Mutational analysis of a nanobody directed at a SnoaL-like protein

The starting design is a 124-residue nanobody modelled against a SnoaL-like domain-containing protein from Pseudomonadota, which it meets chiefly through CDR2 and CDR3. All structures and binding effects described here are computed, not measured.

Target sequence: MSDAVTDYDHLLRSNLNRVFNERDPAKREAAIAELFVETPVMFEPTDIVQGRDAISQVAGQLLQKFGADFAFVPIATAVGHHGLARLAWQAGPRGGPVAVTGADVAEIVDGRIARLWVLLDPPT

Starting nanobody: EVQLVESGGGLVQPGGSLRLSCAASGFTFSKYIMSWVRQAPGKGLEWIGRIFLGGYVNYNPSLKSLVTISRDNSKNTLYLQMNSLRAEDTATYYCAKIGGNTLSINDFAGIDYWGQGTTVTVSS

This is the structural model for those sequences.
Amino acid sequence: MSDAVTDYDHLLRSNLNRVFNERDPAKREAAIAELFVETPVMFEPTDIVQGRDAISQVAGQLLQKFGADFAFVPIATAVGHHGLARLAWQAGPRGGPVAVTGADVAEIVDGRIARLWVLLDPPT
Amino acid sequence: EVQLVESGGGLVQPGGSLRLSCAASGFTFSKYIMSWVRQAPGKGLEWIGRIFLGGYVNYNPSLKSLVTISRDNSKNTLYLQMNSLRAEDTATYYCAKIGGNTLSINDFAGIDYWGQGTTVTVSS
């Protein structure tokens, strides 16, 4: 099976910590090259983000927009099988109120993220 | 039907303070992100900030020192406290509802309903 050795929890946590929590663009871009396929796609609720460079720019812009303490924090162990994985997270200033909760859902090809859906929990 | 009704506008002298209110009805107020926006005469819209369900506020950095956004979910009311007002703060102030969850660098993303606005005039 092509993905039998994939550590889904490690991969998705690395994406949060080394990409979406990383404020240094050079470090973030190095992590994207390690963790994502060459032509990844990220699906956000209001936008489709195509390519490694665009993903890096969105991550950096979000961190700058929401302030120096803003972070994504996993709230459960990721689950996955057969190249699909999910990691639940919360976001907000560290030590402060939770701004939003959601989940990353990823399609994984050869141990790297090919497509990433960013799902925000509804305000029900 | 969703209704947002702003109040508390009026004439205020430079250096003064003013608290605006937005009474919300027709939806479950506590479940939605809310926003304040203003428009000075002859100018475009200027986003002031948004308040998330748990009380986290993301402010326009240029206005952060002048304003405080808060909400009272028991009264279905959004507030904007303004201090040290200047002539350039003369504007119509709008309450806005965000219809779905968004975590976006676009300050106006997700707004689906606007109030009628309340006018603040800062003049001696």
């Amino acid at each position: 099976m092509s993905d039998a050795v994939t550590d889904y929890d490690h991969l998705l946590r690395s994406n949060l910590n080394r990409v979406f929590n990383e404020r240094d663009p050079a470090k973030r871009e190095a992590a994207i090259a390690e963790l994502f396929v060459e032509t990844p796609v990220m699906f956000e609720p209001t936008d489709i983000v195509q390519g490694r460079d665009a993903i890096s720019q969105v991550a950096g812009q979000l961190l700058q927009k929401f302030g120096a303490d803003f972070a994504f924090v996993p709230i459960a162990t990721a689950v996955g099988h057969h190249g699909l994985a999910r990691l639940a997270w919360q976001a907000g200033p560290r030590g402060g109120p939770v701004a939003v909760t959601g989940a990353d859902v990823a399609e994984i090809v050869d141990g790297r993220i090919a497509r990433l859906w960013v799902l925000l929990d509804p305000p029900t | 039907e969703v209704q947002l009704v702003e109040s508390g506008g009026g004439l205020v002298q430079p250096g003064g303070s003013l608290r605006l209110s937005c009474a919300a009805s027709g939806f479950t107020f506590s479940k939605y992100i809310m926003s304040w926006v203003r428009q000075a005469p002859g100018k475009g819209l200027e986003w002031i900030g948004r308040i998330f369900l748990g009380g986290y506020v993301n402010y326009n950095p240029s206005l952060k020192s002048l304003v405080t956004i808060s909400r009272d979910n028991s009264k279905n009311t959004l507030y904007l406290q303004m201090n040290s007002l200047r002539a350039e703060d003369t504007a119509t102030y709008y309450c806005a509802k965000i219809g779905g969850n968004t975590l976006s660098i676009n300050d106006f993303a997700g707004i689906d309903y606007w109030g009628q606005g309340t006018t603040v005039t800062v003049s001696s």

Numbering is sequential along each chain and follows no antibody scheme. Binder F52, Y56 and L103 cover a hydrophobic patch that includes target F66, F70, F72, A99 and V100. On one side, binder I105 and D107 meet the target helix bearing K65; on the other, binder K31, L53 and N101 lie along the target's C-terminal segment. Mutations are always in the binder, and each variant is built on and compared with the reference, the best design up to that point.

(1) Y56→F removes the hydroxyl from a CDR2 tyrosine that hydrogen-bonds to the backbone of target F66 and rests against F66, F70, P93, P97 and A99. Predicted binding with this mutation improves, and the variant becomes the reference. The phenylalanine gives up the hydrogen bond and target P97 but keeps the other contacts, suggesting that this nonpolar patch rewards the ring more than the hydroxyl.

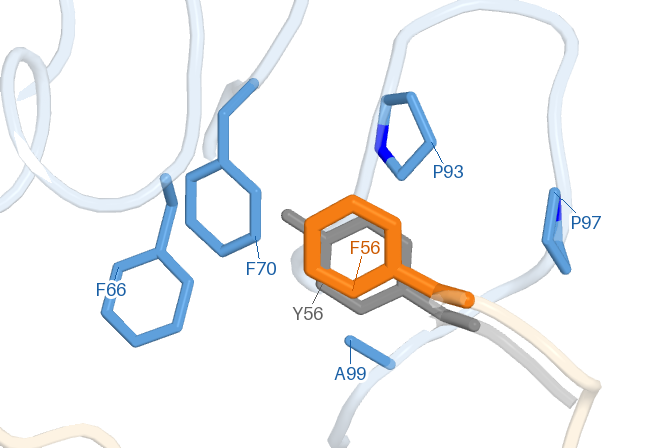
Y56→F among target F66, F70, P93, P97 and A99, with the old side chain gray, the new one orange and target residues blue. Only one of the repeated predictions is pictured each time, with dashes for its possible hydrogen bonds; the discussion ignores those that don't recur across predictions.

(2) N101→Y replaces a CDR3 asparagine that touches target L120 and hydrogen-bonds to the backbone of D121. In silico, the mutation should lower affinity, and it is not kept. The tyrosine exchanges both interactions for contact with target P122 and P123. Its rigid ring may be unable to reach these prolines while staying against L120.

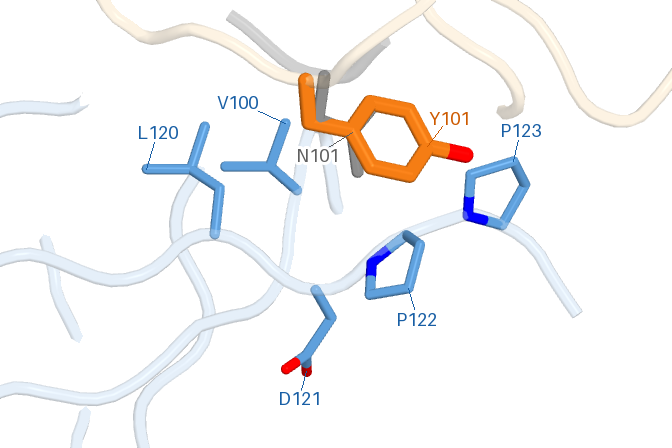
N101→Y beside target V100 and L120 to P123.

(3) L103→I/D107→W alters two CDR3 residues: the leucine set among target F66, F70, F72 and V100, and the aspartate that forms a salt bridge with target K65. The pair pushes predicted binding sharply downward and is discarded. No reliable bound arrangement emerges. Altered branching and loss of the charge pair are both plausible causes, but their effects cannot be separated.

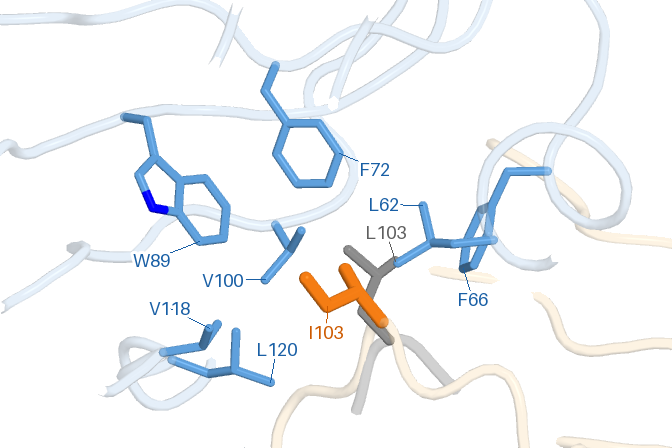
L103→I with nearby target residues, including F66, F72, W89 and V100.

(4) G54→N adds a side chain to a CDR2 glycine that only grazes target P97 and V98. Modelled binding worsens greatly, so the glycine stays. The asparagine hydrogen-bonds to the backbone of target V98, and binder N101 gains target V100, but binder F52 and I105 lose target V100 and K65, respectively. Accommodating the new side chain may shift the loops at the expense of existing packing.

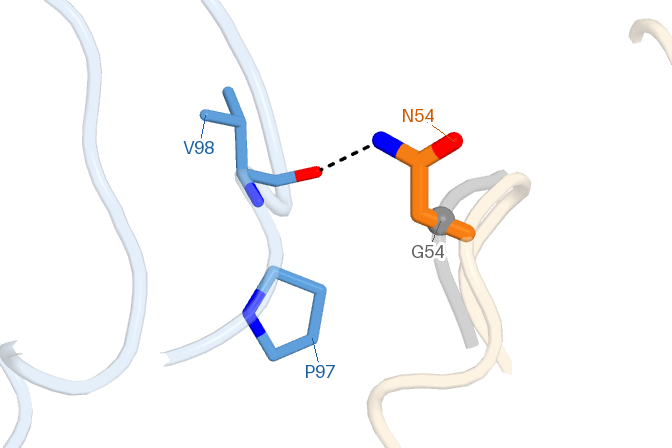
G54→N next to target P97 and V98.

(5) R50→W replaces a CDR2 arginine whose positive charge lies close to that of target K65. By calculation, the mutation should lower affinity substantially, and the reference stands. The complex cannot be modelled with confidence. Any relief of charge repulsion is perhaps outweighed by the difficulty of fitting a broad indole ring here.

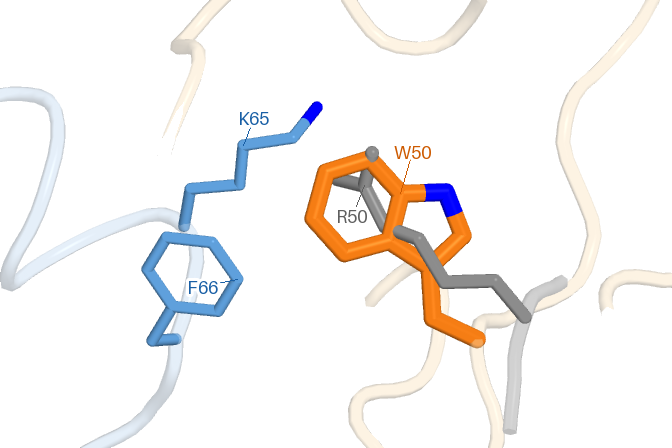
R50→W near target K65 and F66.

(6) F52→E/I105→D places acids where the CDR2 phenylalanine contacts target F66, A99 and V100 and the CDR3 isoleucine contacts target Q61, L62 and K65. Together they drive computed binding steeply downward, and neither is retained. The binder's placement becomes uncertain. Burying carboxylates against nonpolar surface is probably costly, although the share of each mutation is unknown.

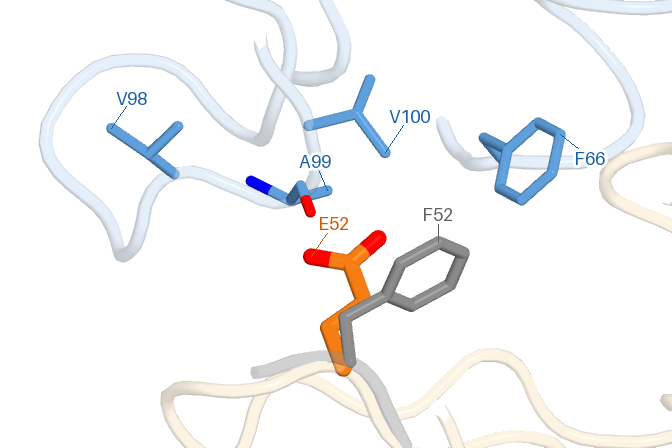
F52→E, superimposed on the reference pose, with target F66, V98, A99 and V100.

(7) I105→R puts a long, positively charged side chain in place of the isoleucine lying on target helix residues Q61, L62 and K65. Binding is predicted to worsen markedly, and the isoleucine remains. The arginine forms salt bridges with target E44 and D47, hydrogen-bonds to Q61 and touches V58, Q61 and L62, but leaves K65. These polar gains may not repay the cost of desolvation and the loss of a compact hydrophobic fit.

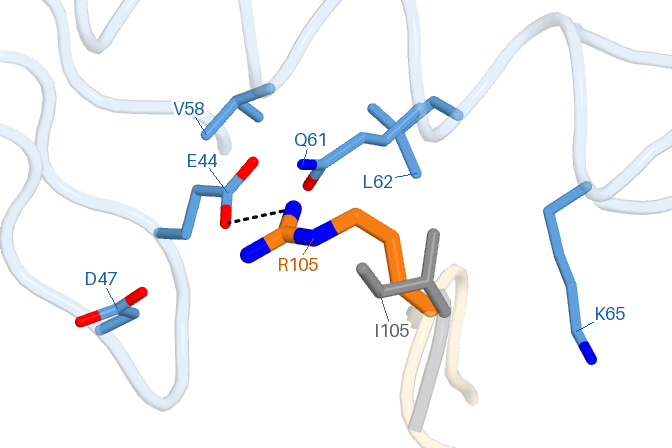
I105→R with target E44, D47, V58, Q61, L62 and K65.

(8) G54→N/N101→Q changes the glycine beside target P97 and V98 and lengthens the amide that meets target L120 and D121. In silico, the pair should leave affinity about the same, and the reference is unchanged. Binder N54 again bonds to the backbone of target V98, binder Q101 spans target L120, P122 and P123, and binder K31 gains target P123. Since G54→N alone fares poorly, the glutamine appears to compensate for it.

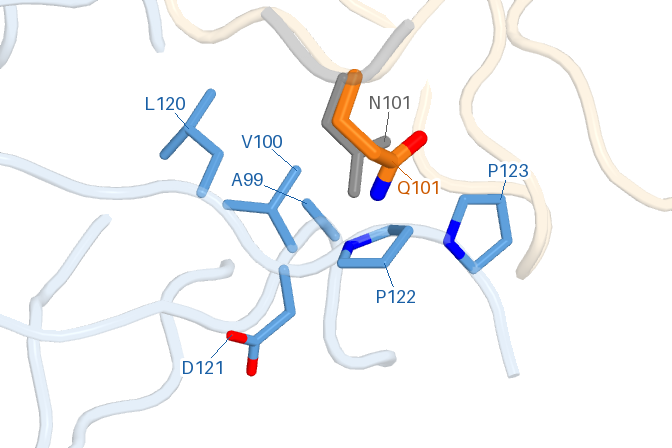
N101→Q alongside target A99, V100 and L120 to P123.

(9) F56→D substitutes a small acid for the CDR2 ring seated on target F66, F70, P93 and A99. The mutation sends expected binding far downward and is dropped. No dependable pose is found. Tyrosine and phenylalanine both sit in this patch, so it likely needs a broad nonpolar face, which aspartate cannot supply.

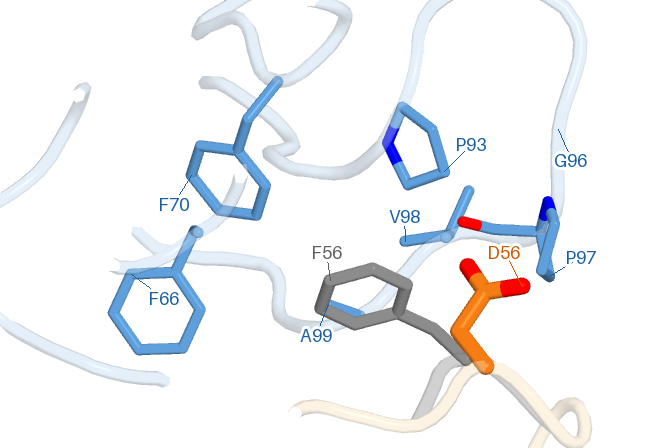
F56→D, overlaid on the reference pose, near target F66, F70, P93 and A99.

(10) K31→R/G54→N changes the CDR1 lysine that touches target T124 and bonds to its backbone, along with the glycine near target P97 and V98. Predicted binding worsens considerably, and the pair is set aside. The arginine preserves the lysine's interactions, while the asparagine meets target P97 and the V98 backbone. Binder F52 and I105 lose the same contacts as in variant 4, which points to the asparagine as the likely cause.

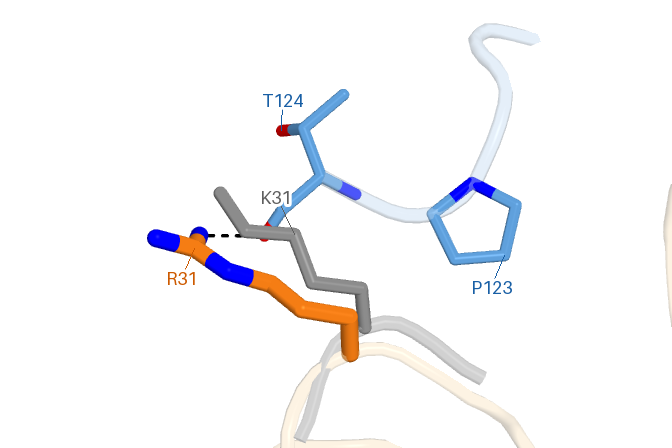
K31→R beside target P123 and T124.

(11) L103→H introduces an imidazole where the leucine nestles among target F66, F70, F72 and V100. According to the model, affinity should fall greatly, so the leucine is kept. The variant has no well-defined binding mode. A flat, polar ring is presumably a poor match for this hydrophobic cluster.

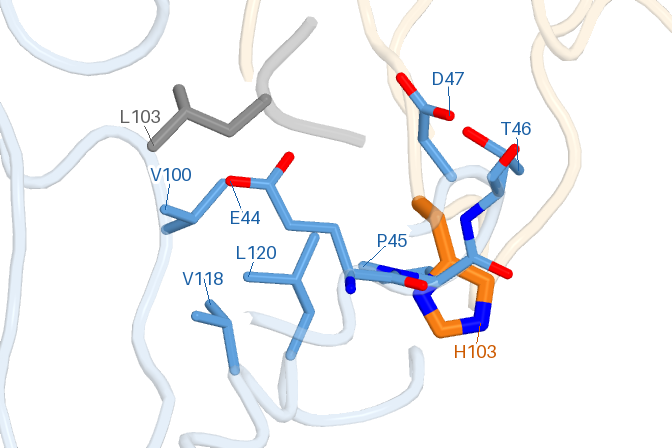
L103→H, placed on the reference pose, with target E44 to D47, V100, V118 and L120.

(12) S104→Y enlarges a CDR3 serine that makes only glancing contact with target F66. This pushes computed binding strongly downward and is not adopted. Without a trustworthy pose, contacts cannot explain the result, though a bulky ring between binder L103 and I105 might disturb the seating of both.

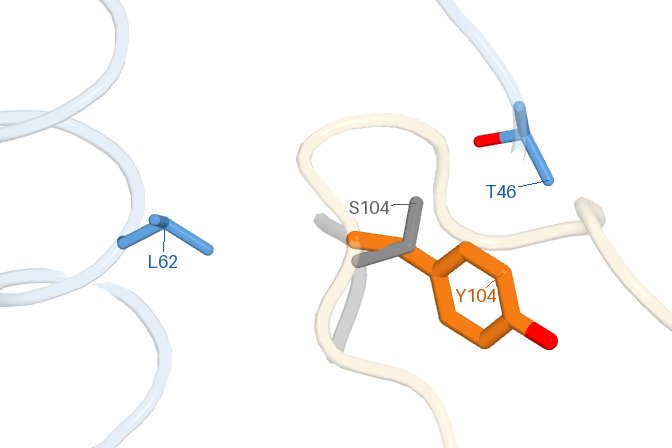
S104→Y near target T46 and L62.

(13) K31→R/G99→A alters the lysine bonded to target T124 and a CDR3 glycine with no persistent target contact. Predicted binding roughly holds, and the reference stays. The arginine touches target T124 without the hydrogen bond, and the alanine makes no lasting contact. Binder N101 and L103 gain target V100 and W89, respectively, but these changes seem either minor or mutually offsetting.

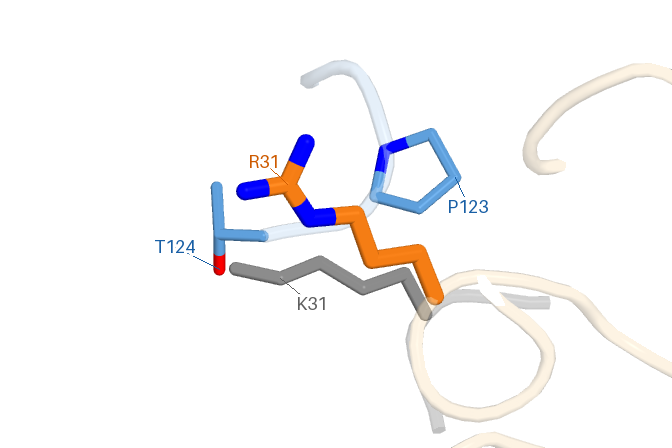
K31→R at target residues P123 and T124.

(14) K31→R/N101→Q combines mutations of the lysine at target T124 and the asparagine at target L120 and D121. In silico, the pair should raise affinity, and it joins Y56→F in the new reference. The arginine leaves target T124 and merely brushes P123, while the glutamine loses the D121 hydrogen bond but lies against L120, P122 and P123. That broader packing is a plausible source of the gain, in line with variant 8, although neither mutation is tested alone.

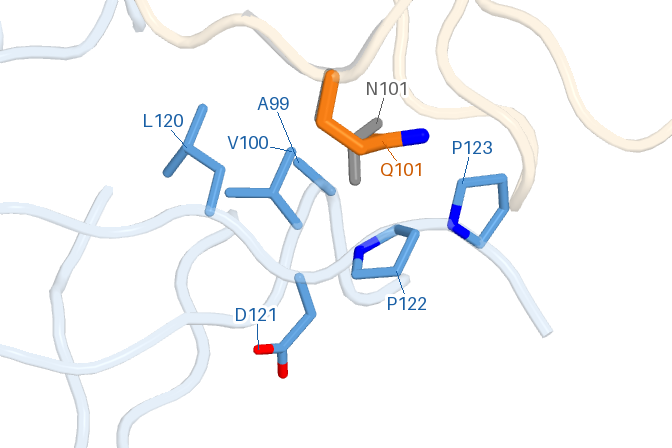
N101→Q with target A99, V100 and L120 to P123.

(15) G54→I/I105→Q puts a branched side chain on the glycine bordering target P97 and V98, and an amide in place of the isoleucine on target Q61, L62 and K65. The combination moves modelled binding far downward and is not carried forward. No convincing complex results. Either mutation could be responsible, as variants 4 and 7 show both positions to be sensitive.

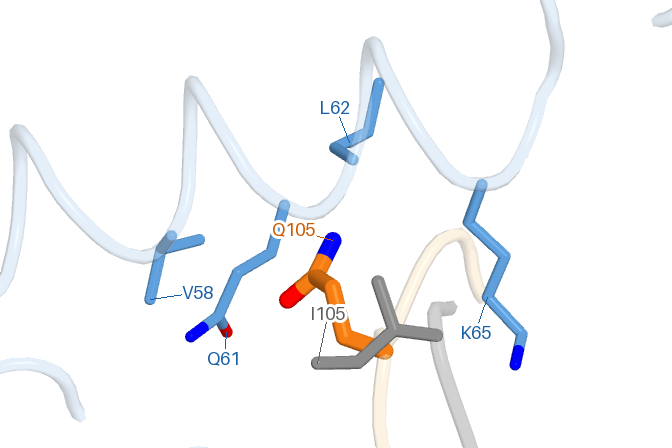
I105→Q beside target V58, Q61, L62 and K65.

(16) L103→E brings a negative charge to the position surrounded by target F66, F70, F72 and V100. Binding is expected to worsen severely, and the reference is retained. The bound geometry is unresolved. A carboxylate here would probably have to shed water without finding a polar partner.

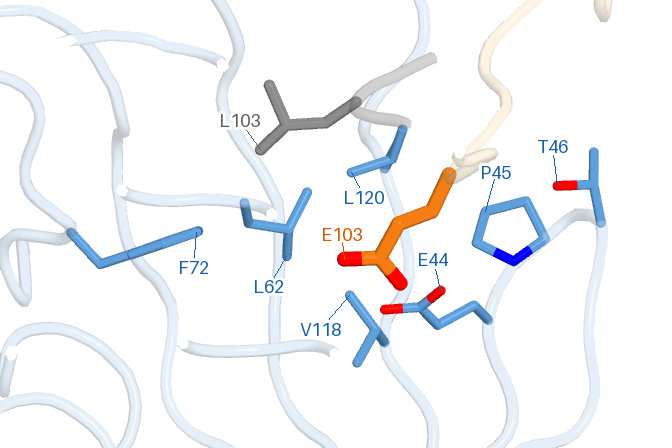
L103→E, superimposed on the reference pose, near target E44, L62, F72, V118 and L120.

(17) G55→Y adds an aromatic ring to a CDR2 glycine in marginal contact with target P97. Computationally, the mutation should reduce affinity greatly, and it is discarded. The tyrosine finds no stable partner on the target. Binder F52 loses target V100, and binder Q101 trades target P123 for V100, suggesting that the loop depends on glycine for its shape.

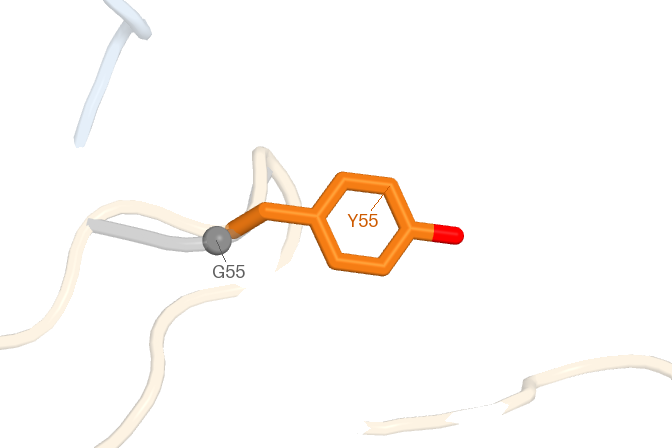
G55→Y, with no target residue close enough to be drawn.

(18) L103→Y sets a larger, aromatic residue at the leucine's site against target F66, F70, F72 and V100. It pushes predicted binding sharply downward, leaving the reference in place. The tyrosine keeps target F66 and F72 and reaches L62, W89, V118 and L120, but loses F70 and V100. Taken with histidine and glutamate, this suggests that leucine's shape and nonpolar character matter more than wider reach.

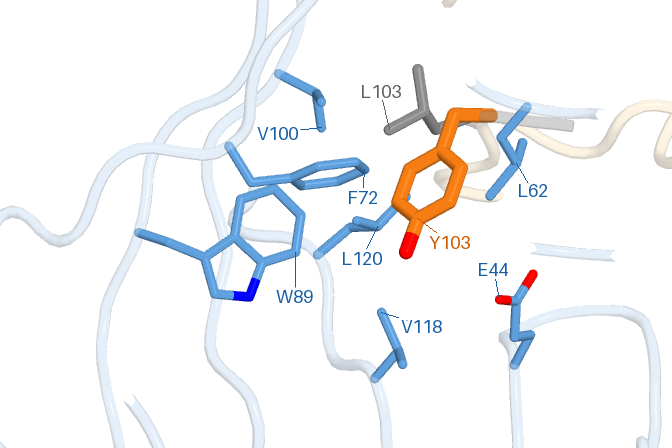
L103→Y among target E44, L62, F72, W89, V100, V118 and L120.

The best design overall is variant 14, which carries K31→R/Y56→F/N101→Q. It is predicted to bind far better than the starting nanobody, and its interface is modelled with moderate confidence.

Final nanobody: EVQLVESGGGLVQPGGSLRLSCAASGFTFSRYIMSWVRQAPGKGLEWIGRIFLGGFVNYNPSLKSLVTISRDNSKNTLYLQMNSLRAEDTATYYCAKIGGQTLSINDFAGIDYWGQGTTVTVSS

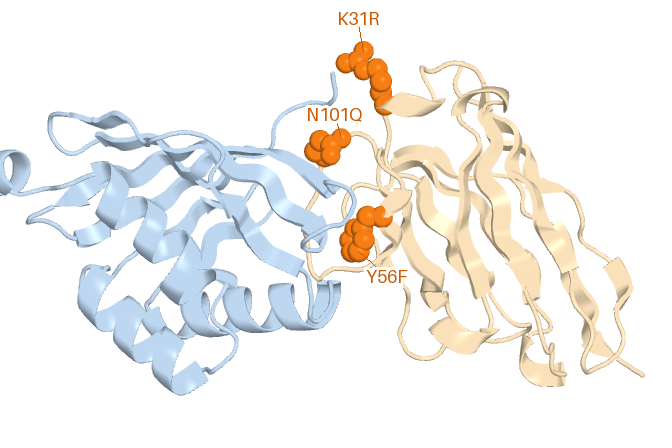
The final complex, with the target pale blue, the binder pale orange and the side chains that differ from the start as orange spheres.

The predictions favor a binder that covers the target's patch around F66, F70, F72, A99 and V100 with closely fitting nonpolar side chains: phenylalanines at binder positions 52 and 56 and leucine at 103. Isoleucine at 105 extends this surface onto the target helix. There, target K65 also meets binder W47, N58 and D107, whose individual contributions remain untested. Along target L120, P122 and P123, the preferred design uses a flexible glutamine at binder position 101, accompanied by arginine at 31.

The predictions disfavor charged or polar replacements in the binder's hydrophobic core, as well as bulky rings at positions 50, 55, 101 and 104, and they favor leaving glycine at 54 and 55. Additional hydrogen bonds and salt bridges bring no expected benefit in these variants when they displace packing that is already in place.